The target is a heme-binding protein from Alphaproteobacteria: MALVLQKASLTMDAARRIAEAAVARAEQDGLKIAVAVVDQEGAPLALLRMDGVPAPIAEFALDKAYTAAVTGAKTKDFFEHIDSSPALRLGLISRSRLLVWGGGVPAGVDGQIAGGVGVSGGPEEADIACAQHALDAVLGG

The starting design is a 67-residue minibinder: QSVEELVKEVFNGKDKELEEMAEEIARKGFELMKRNLERALRYYQNGEITKEDARNLLEQMARQVNN

Predicted starting complex, target first:
């Protein structure tokens, strides 16, 4: 019986490429965003804040990435999960970093959650699209 | 201070559309959502994000509570 697990986690190089792809997509769409990428444990690997984007928007991007990595769910979908459970509503009060609106997407590799990406600054659908595009471009979807 | 009280403090009747959105989020949201709302309101109140940024955030949160 194995005593340890092997866990996939994004490399800094993968995170850099994901962040750059998100910015490139935002530039193509005429949007100004911040993007953050975190590893399997939710630790920061990359953060890009486009010129003119306020610092708190980048903070939200980072927390979306964190939430997606540690929950394994898109931040948009995580709201529904919490809302359906009185125990989770109470149990998550102290988890100040969790965000429950869209723009965070887990980074899946070979069926494992290897990290997360979060985008803020645009409309919700655009933030999600930038995050998903970036993951698809670098990780192959 | 409750998030409901903060909504009134931040807008003070001056931005009816935004205030009504924030009130709806506060009324319908569970505690984590209320904490998310409070973070956004504090940044807006302190001038750290623009009105457009605040509107976008409130619209996203309002969509969630009306889902």
């Amino acid at each position: 019986m194995a005593l340890v697990l092997q866990k996939a986690s994004l490399t800094m190089d993968a995170a850099r490429r994901i962040a750059e792809a998100a910015v490139a997509r935002a530039e193509q769409d005429g949007l100004k965003i911040a993007v953050a990428v975190v590893d399997q444990e939710g630790a920061p690997l990359a953060l890009l804040r486009m010129d003119g984007v306020p610092a708190p928007i980048a903070e939200f991007a980072l927390d979306k990435a964190y939430t997606a990595a540690v929950t394994g769910a898109k931040t948009k979908d995580f709201f529904e999960h919490i809302d359906s459970s009185p125990a989770l509503r109470l149990g998550l009060i102290s988890r100040s970093r969790l965000l429950v609106w869209g723009g965070g997407v887990p980074a899946g590799v070979d069926g494992q959650i290897a990290g997360g990406v979060g985008v803020s600054g645009g409309p919700e659908e655009a933030d999600i699209a930038c995050a998903q595009h970036a993951l698809d471009a670098v990780l192959g979807g | 201070q409750s998030v409901e009280e903060l909504v009134k403090e931040v807008f003070n009747g001056k931005d009816k559309e935004l205030e009504e959105m924030a009130e709806e989020i506060a009324r319908k949201g569970f505690e984590l959502m209320k904490r998310n709302l409070e973070r956004a309101l504090r940044y807006y109140q302190n001038g750290e994000i623009t009105k457009e940024d605040a509107r976008n955030l409130l619209e996203q949160m309002a969509r969630q509570v009306n889902n």

The site on the target combines helices and loops. One side offers the nonpolar Pro56, Ile57 and Phe60, beside the acidic Glu59 and Asp63. Another offers Phe79, Ile82 and Arg89. A loop contributes Leu98 through Trp101, with both side chains and backbone available, and Glu124 adds a further negative charge. The binder meets this surface mainly with its third and fourth helices and the adjoining loops.

All structures and outcomes here are model predictions, and experiments could tell a different story.

## Round 1: positions 30, 39 and 57

We begin with three replacements in the binder: p.Phe30Tyr, p.Arg39Tyr and p.Leu57Gln. Phe30, in a loop, rests against the target's Phe79, Ile82, Asp83, Arg89 and Val100. Arg39, in helix 3, forms salt bridges with the target's Glu59 and Asp63 and touches Phe60. Leu57, in helix 4, lies against the target's Phe60 and Trp101.

Computed binding goes down sharply, so the starting design remains the running best. Tyr30 reaches only the target's Phe79 and Ile82, and Tyr39 finds no lasting partner. Gln57 keeps its neighbors and adds a hydrogen bond to the target's Trp101. The lost salt bridges are a plausible cause, though this round cannot separate the replacements.

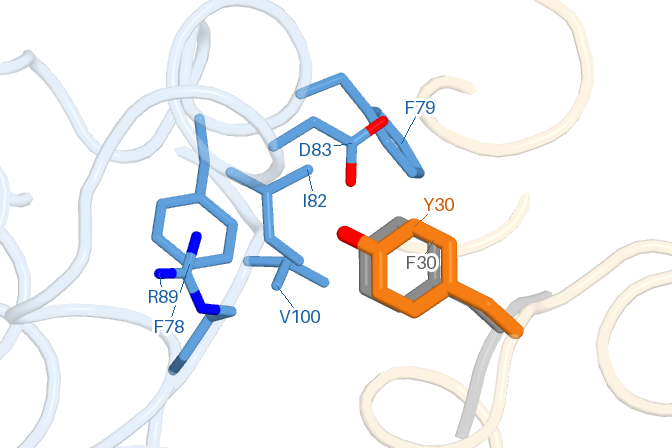
The p.Phe30Tyr replacement near the target's Phe79, Ile82 and Arg89, with the old side chain gray, the new one orange and target residues blue. These views use one predicted model apiece and draw its polar contacts as dashes; only those that persist from model to model count as bonds in the text.

## Round 2: position 32

Next comes p.Leu32Lys. This helix 3 leucine nestles against the target's Leu98 and Val100.

The result is a large fall in computed binding, and the variant is dropped. It cannot be placed reliably on the target, so we have no new contacts to read. Burying a charge among nonpolar side chains is costly, which probably explains the loss.

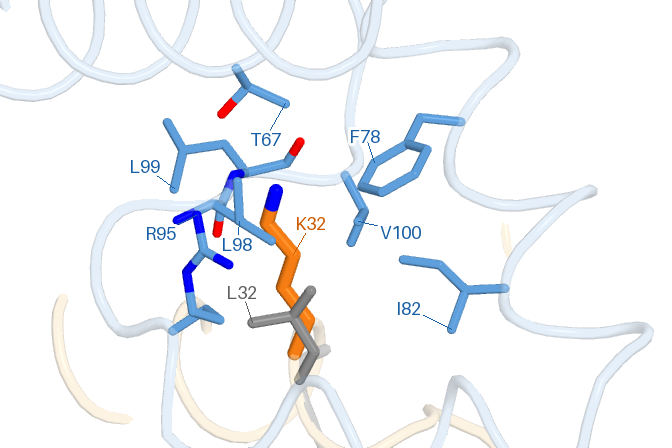
The p.Leu32Lys variant laid onto the earlier pose, near the target's Ile82, Leu98 and Val100.

## Round 3: position 63

With p.Arg63Tyr we move to helix 4, where the arginine pairs with the target's Glu124.

Computed binding goes far down, leaving the running best unchanged. No dependable bound structure emerges. Tyrosine can form a hydrogen bond but offers no positive charge, so it is likely a poor substitute opposite a glutamate.

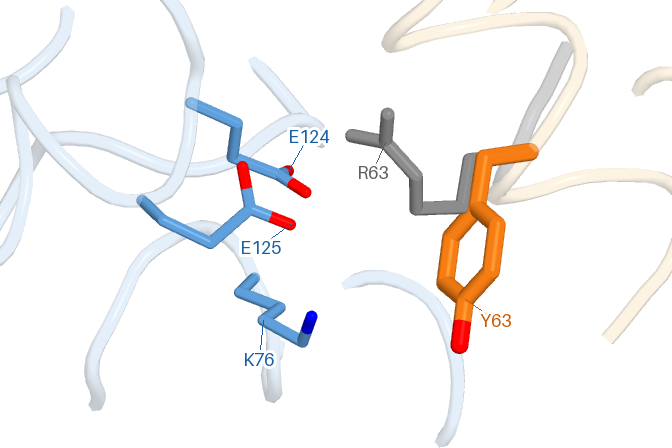
The p.Arg63Tyr variant superimposed on the earlier pose, beside the target's Lys76, Glu124 and Glu125.

## Round 4: positions 48, 60 and 65

This round combines p.Glu48Asp, p.Gln60Leu and p.Val65Arg. Glu48, in a loop, only grazes the target's Pro54 and Pro56. In helix 4, Gln60 touches the target's Trp101 and Glu124 and hydrogen-bonds to Trp101 and the Gly122 backbone, while Val65 leans on the target's Phe79.

Down goes computed binding, by a wide margin, and we keep none of these. The binder's placement is uncertain. Leucine cannot make glutamine's side-chain hydrogen bonds, and arginine brings charge to a nonpolar contact, so either might contribute.

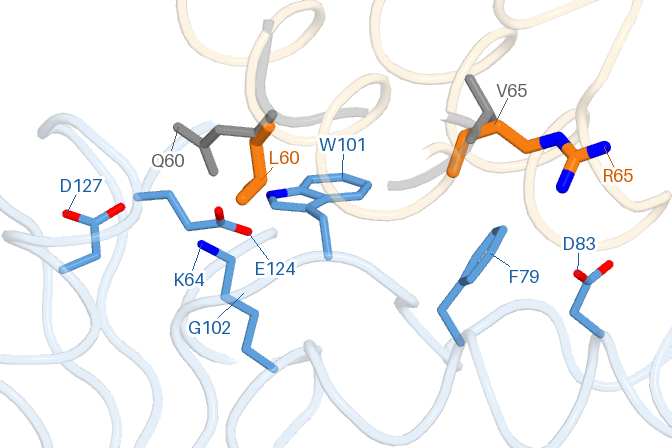
The p.Gln60Leu and p.Val65Arg replacements laid onto the earlier pose, near the target's Phe79, Trp101 and Glu124.

## Round 5: position 63

Now p.Arg63Leu gives a different side chain to the helix 4 partner of the target's Glu124.

Computed binding goes down steeply, and the arginine stays. Again there is no trustworthy complex to inspect. With both an aromatic and an aliphatic substitute faring badly, this position seems to favor charge over nonpolar bulk.

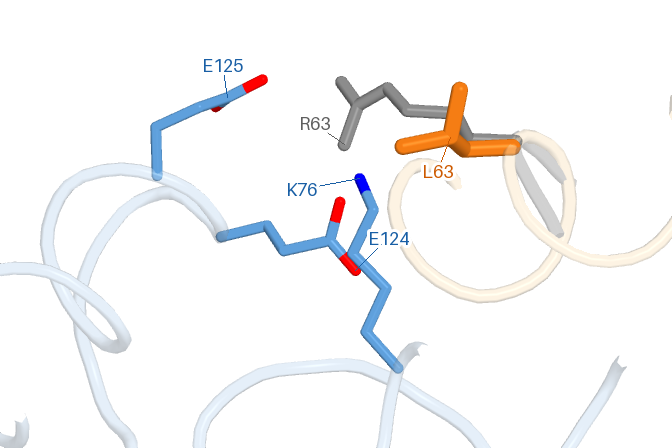
The p.Arg63Leu variant overlaid on the earlier pose, with the target's Lys76, Glu124 and Glu125.

## Round 6: position 39

Here p.Arg39Tyr appears alone, replacing the helix 3 arginine that bridges the target's Glu59 and Asp63 and touches Phe60.

On its own, it sends computed binding far down and is discarded. The model settles on no convincing arrangement, probably because a neutral ring cannot satisfy the acidic pair. This replacement could therefore account for round 1, although it does not clear the other two.

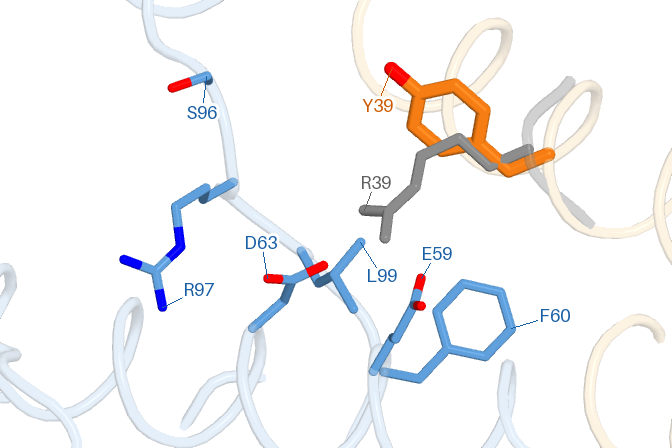
The p.Arg39Tyr replacement near the target's Glu59, Phe60 and Asp63.

## Round 7: position 49

The replacement is p.Ile49Leu, in the loop between helices 3 and 4. The isoleucine sits against the target's Pro56 and Ile57.

Computed binding goes up sharply, and this becomes the running best. Leu49 touches the same target residues, while the binder's Glu48 now settles against the target's Pro56. Leucine branches farther from the backbone than isoleucine, which may let the loop fit more closely. Still, so small a change in contacts hardly explains so large an effect.

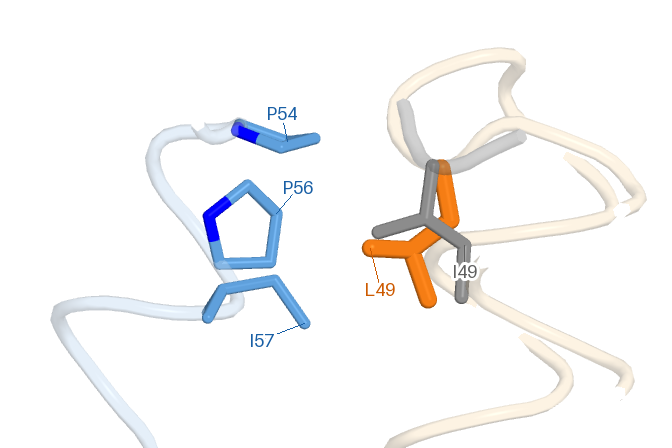
The p.Ile49Leu replacement beside the target's Pro54, Pro56 and Ile57.

## Round 8: position 30

With Leu49 carried forward, we try p.Phe30Ile. In the running best, this loop phenylalanine contacts the target's Phe79, Ile82 and Arg89.

We see computed binding go down, so Phe30 stays for the next round. Ile30 holds on to the target's Phe79 and Ile82 but misses Arg89, as Tyr30 did. That contact may matter more than simply having a nonpolar residue here.

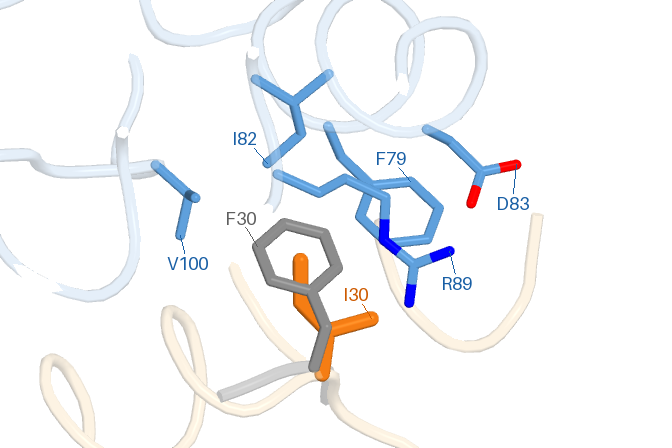
The p.Phe30Ile replacement among the target's Phe79, Ile82 and Arg89.

## Round 9: positions 30, 57 and 64

Three replacements arrive together: p.Phe30Pro, p.Leu57Pro and p.Gln64Arg. Phe30 has the contacts just described, and Leu57 lies on the target's Phe60 and Trp101. Gln64, in helix 4, touches the target's Phe79 and hydrogen-bonds to the Val100 backbone.

Computed binding goes up, and all three join Leu49 in the running best. Pro30 retains the target's Phe79, Ile82 and Arg89. Nearby, the backbones of the binder's Lys28 and Glu31 gain hydrogen bonds to the target's Arg89, and Glu31 meets the target's Leu90. Arg64 still touches the target's Phe79, now bonding to the Lys76 backbone and forming a salt bridge with Glu124. Pro57 keeps only the target's Trp101, and the binder's Arg39 slips off the target's Phe60.

A stiffer loop and an extra charge pair are both reasonable explanations. Proline usually strains a helix, so Pro57 may merely be tolerated, but no replacement can be credited individually.

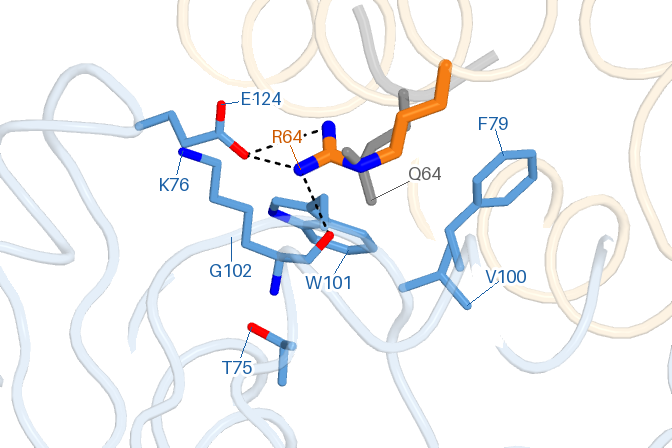
The p.Gln64Arg replacement near the target's Lys76, Phe79 and Glu124.

## Round 10: positions 43, 49 and 60

Consider p.Tyr43Ile, p.Leu49Val and p.Gln60His. Tyr43, in helix 3, covers the target's Pro56, Glu59 and Phe60 and hydrogen-bonds to Glu59. Leu49 now spans the target's Pro54, Pro56, Ile57 and Phe60. Gln60 touches the target's Trp101 and Glu124 and bonds to the Gly102 backbone.

Computed binding goes a long way down, and the running best stands. Ile43 loses the target's Glu59, and Val49 falls short of Phe60. His60 finds hydrogen bonds to the target's Glu124 and Val100 backbone, and the binder's Arg39 regains Phe60, but the contacts with the target's Arg89 disappear. The shorter side chains may loosen the fit across the site.

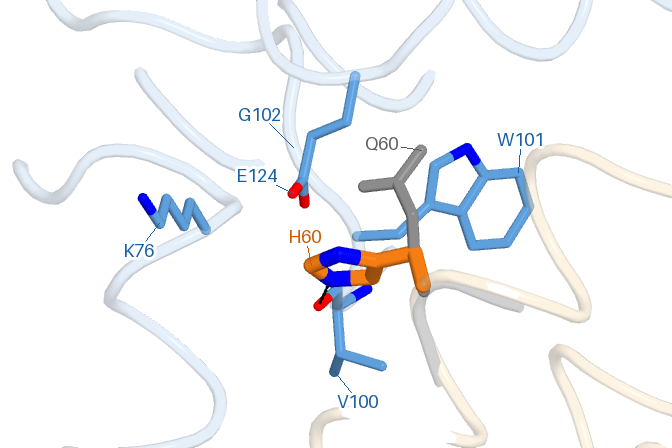
The p.Gln60His replacement beside the target's Val100, Trp101 and Glu124.

## Round 11: position 60

Now take p.Gln60Met alone. The glutamine lies against the target's Trp101 and Glu124, with its hydrogen bond to the Gly102 backbone.

This takes computed binding down, so we retain glutamine. Met60 touches the target's Trp101, Pro123 and Glu124 without a hydrogen bond. Elsewhere, the binder's Asp53 gains the target's Pro54, its Met61 loses the target's Val100, and its Arg64 sits near the like-charged target Lys76. Extra nonpolar contact apparently does not make up for the amide.

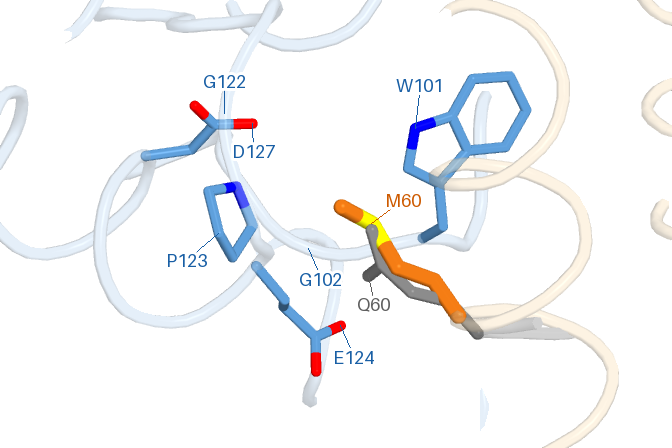
The p.Gln60Met replacement among the target's Trp101, Gly102, Pro123 and Glu124.

## Round 12: positions 31, 40 and 53

We turn to p.Glu31Pro, p.Ala40Gly and p.Asp53Gly. Glu31, in helix 3, shares a backbone hydrogen bond with the target's Arg89 and touches Leu90 and Ile93. Ala40, in the same helix, just brushes the target's Phe60. Asp53, in helix 4, rests on the target's Ile57.

The drop in computed binding is large, and nothing carries forward. Pro31 touches the target's Arg89 and Ile93, but the backbone bond is gone, as is the one from the binder's Lys28. Gly40 remains marginal, and Gly53 has no stable contact. Proline lacks a backbone NH and glycine tends to destabilize helices, so both effects may contribute.

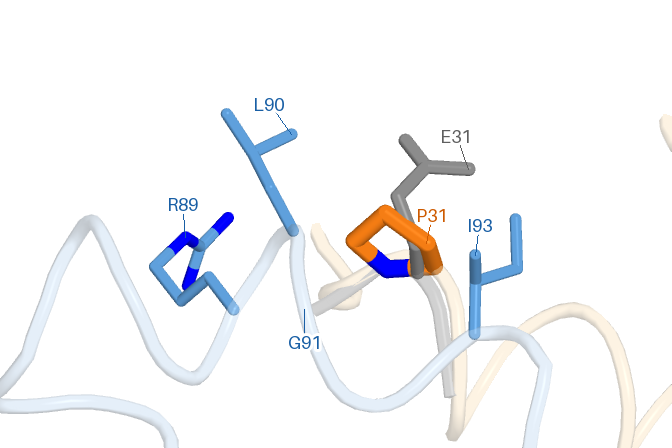
The p.Glu31Pro replacement near the target's Arg89, Leu90 and Ile93.

## Round 13: positions 1, 63 and 64

Here we have p.Gln1Ser, p.Arg63Glu and p.Arg64Glu. Gln1 makes no persistent contact. Both arginines pair with the target's Glu124, and Arg64 also reaches its Phe79 and Lys76 backbone.

Computed binding goes down, and the variant is set aside. Ser1 likewise has no steady partner. Both new glutamates lie near the target's Glu124, suggesting repulsion, though Glu64 still touches Phe79. The fall is milder than in rounds 3 and 5, despite the reversed charge. The background design differs, but lost salt bridges are probably not the whole story.

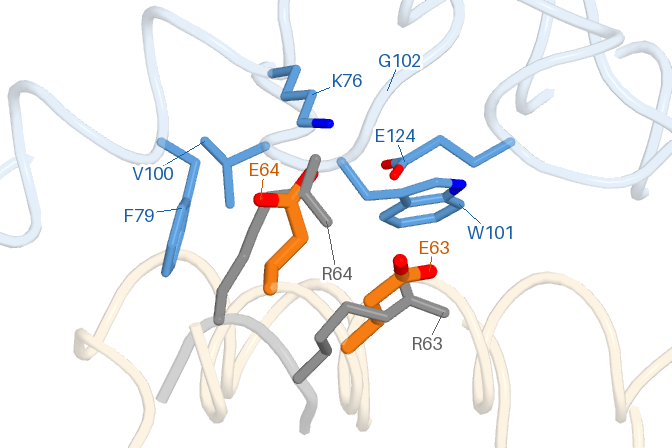
The p.Arg63Glu and p.Arg64Glu replacements near the target's Lys76, Phe79 and Glu124.

## Round 14: positions 30, 40 and 49

This set is p.Pro30Asn, p.Ala40Leu and p.Leu49Ile. Pro30 meets the target's Phe79, Ile82 and Arg89, Ala40 skims its Phe60, and Leu49 covers its Pro54, Pro56, Ile57 and Phe60.

Together they bring computed binding down, and the running best holds. Leu40 does reach the target's Phe60, but Ile49 keeps only Pro56 and Ile57, and Asn30 only Phe79. The backbone bonds to the target's Arg89 also vanish. Those losses likely outweigh the added contact, consistent with leucine's advantage in round 7.

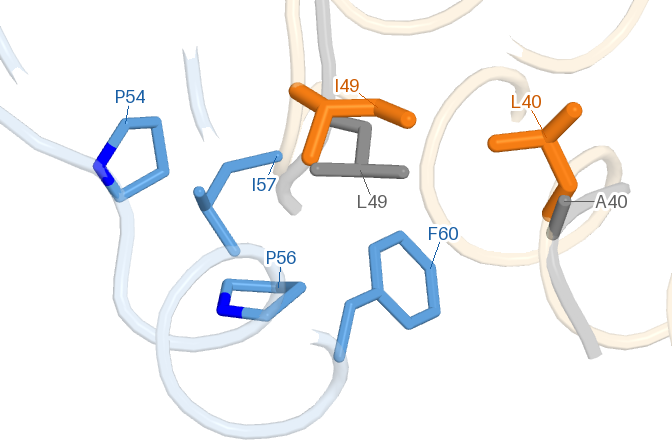
The p.Leu49Ile and p.Ala40Leu replacements beside the target's Pro54, Pro56, Ile57 and Phe60.

## Round 15: positions 36, 39 and 49

Next are p.Asn36Tyr, p.Arg39Asn and p.Leu49Gln. Asn36, in helix 3, hydrogen-bonds to the backbone of the target's Leu98 and Val100 and touches Leu99 and Trp101. Arg39 bridges the target's Glu59 and Asp63 and bonds to the Ser96 backbone. Leu49 fills the nonpolar patch around the target's Pro56.

Computed binding goes down heavily, so these are left behind. No reliable binding position is found. A bulky ring replacing a compact amide, a lost charge and a polar group on a nonpolar patch could each be responsible.

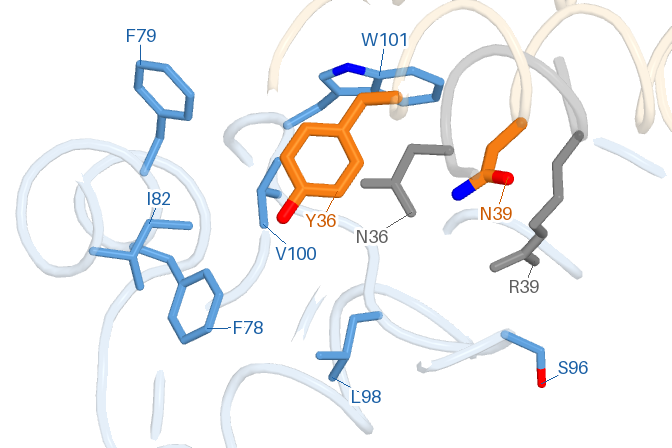
The p.Asn36Tyr and p.Arg39Asn replacements, with the target's Ser96, Leu98, Val100 and Trp101.

## Round 16: positions 43, 49 and 63

This round brings p.Tyr43Phe, p.Leu49Gln and p.Arg63Gly. Tyr43 hydrogen-bonds to the target's Glu59 and, like Leu49, contacts its Pro56 and Phe60. Arg63 pairs with the target's Glu124.

Computed binding goes far down, and the running best is unchanged. The complex is too uncertain to interpret. Losing a hydroxyl, a nonpolar side chain and a positive charge together may be too much, but we cannot apportion the effect.

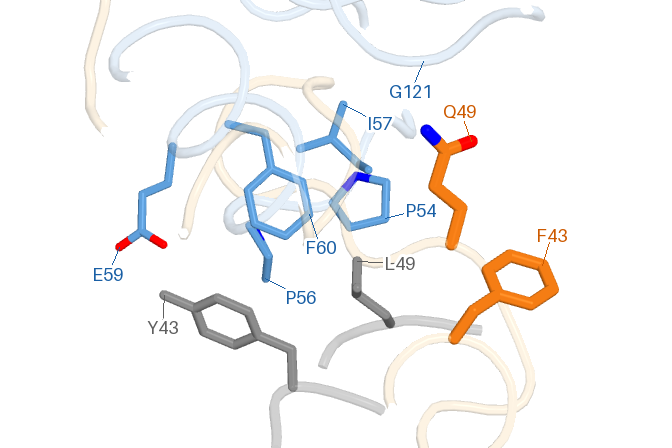
The p.Tyr43Phe and p.Leu49Gln replacements laid onto the earlier pose, near the target's Pro56, Ile57, Glu59 and Phe60.

The best design overall comes from round 9, carrying p.Phe30Pro, p.Ile49Leu, p.Leu57Pro and p.Gln64Arg. Its computed binding is far above that of the start, and its interface is predicted with confidence.

Its sequence is: QSVEELVKEVFNGKDKELEEMAEEIARKGPELMKRNLERALRYYQNGELTKEDARNPLEQMARRVNN

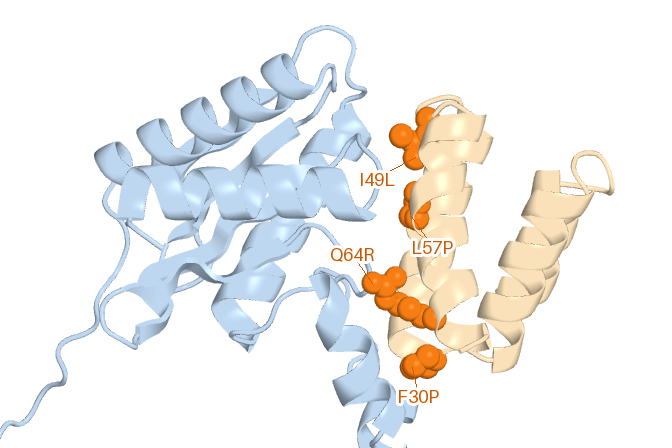
The whole final complex, with the target pale blue, the binder pale orange and the side chains that differ from the start as orange spheres.

So what does this target want? The predictions favor arginine at binder position 39, facing the target's Glu59 and Asp63, and at 63, facing its Glu124. They favor leucine at 32, against the target's Leu98 and Val100, and at 49, against its Pro56 and Ile57. At 60, they prefer glutamine, which can hydrogen-bond as well as lie against the target's Trp101.

Other preferences rest on combined replacements and are less certain: Pro30 with Glu31 beside the target's Arg89, Asn36 along the target's loop backbone, Tyr43 reaching its Glu59, and Arg64 near its Glu124. The predictions argue against putting charge on the nonpolar patches, trading the arginines for neutral or acidic residues, and giving up hydrogen bonds to the target's backbone.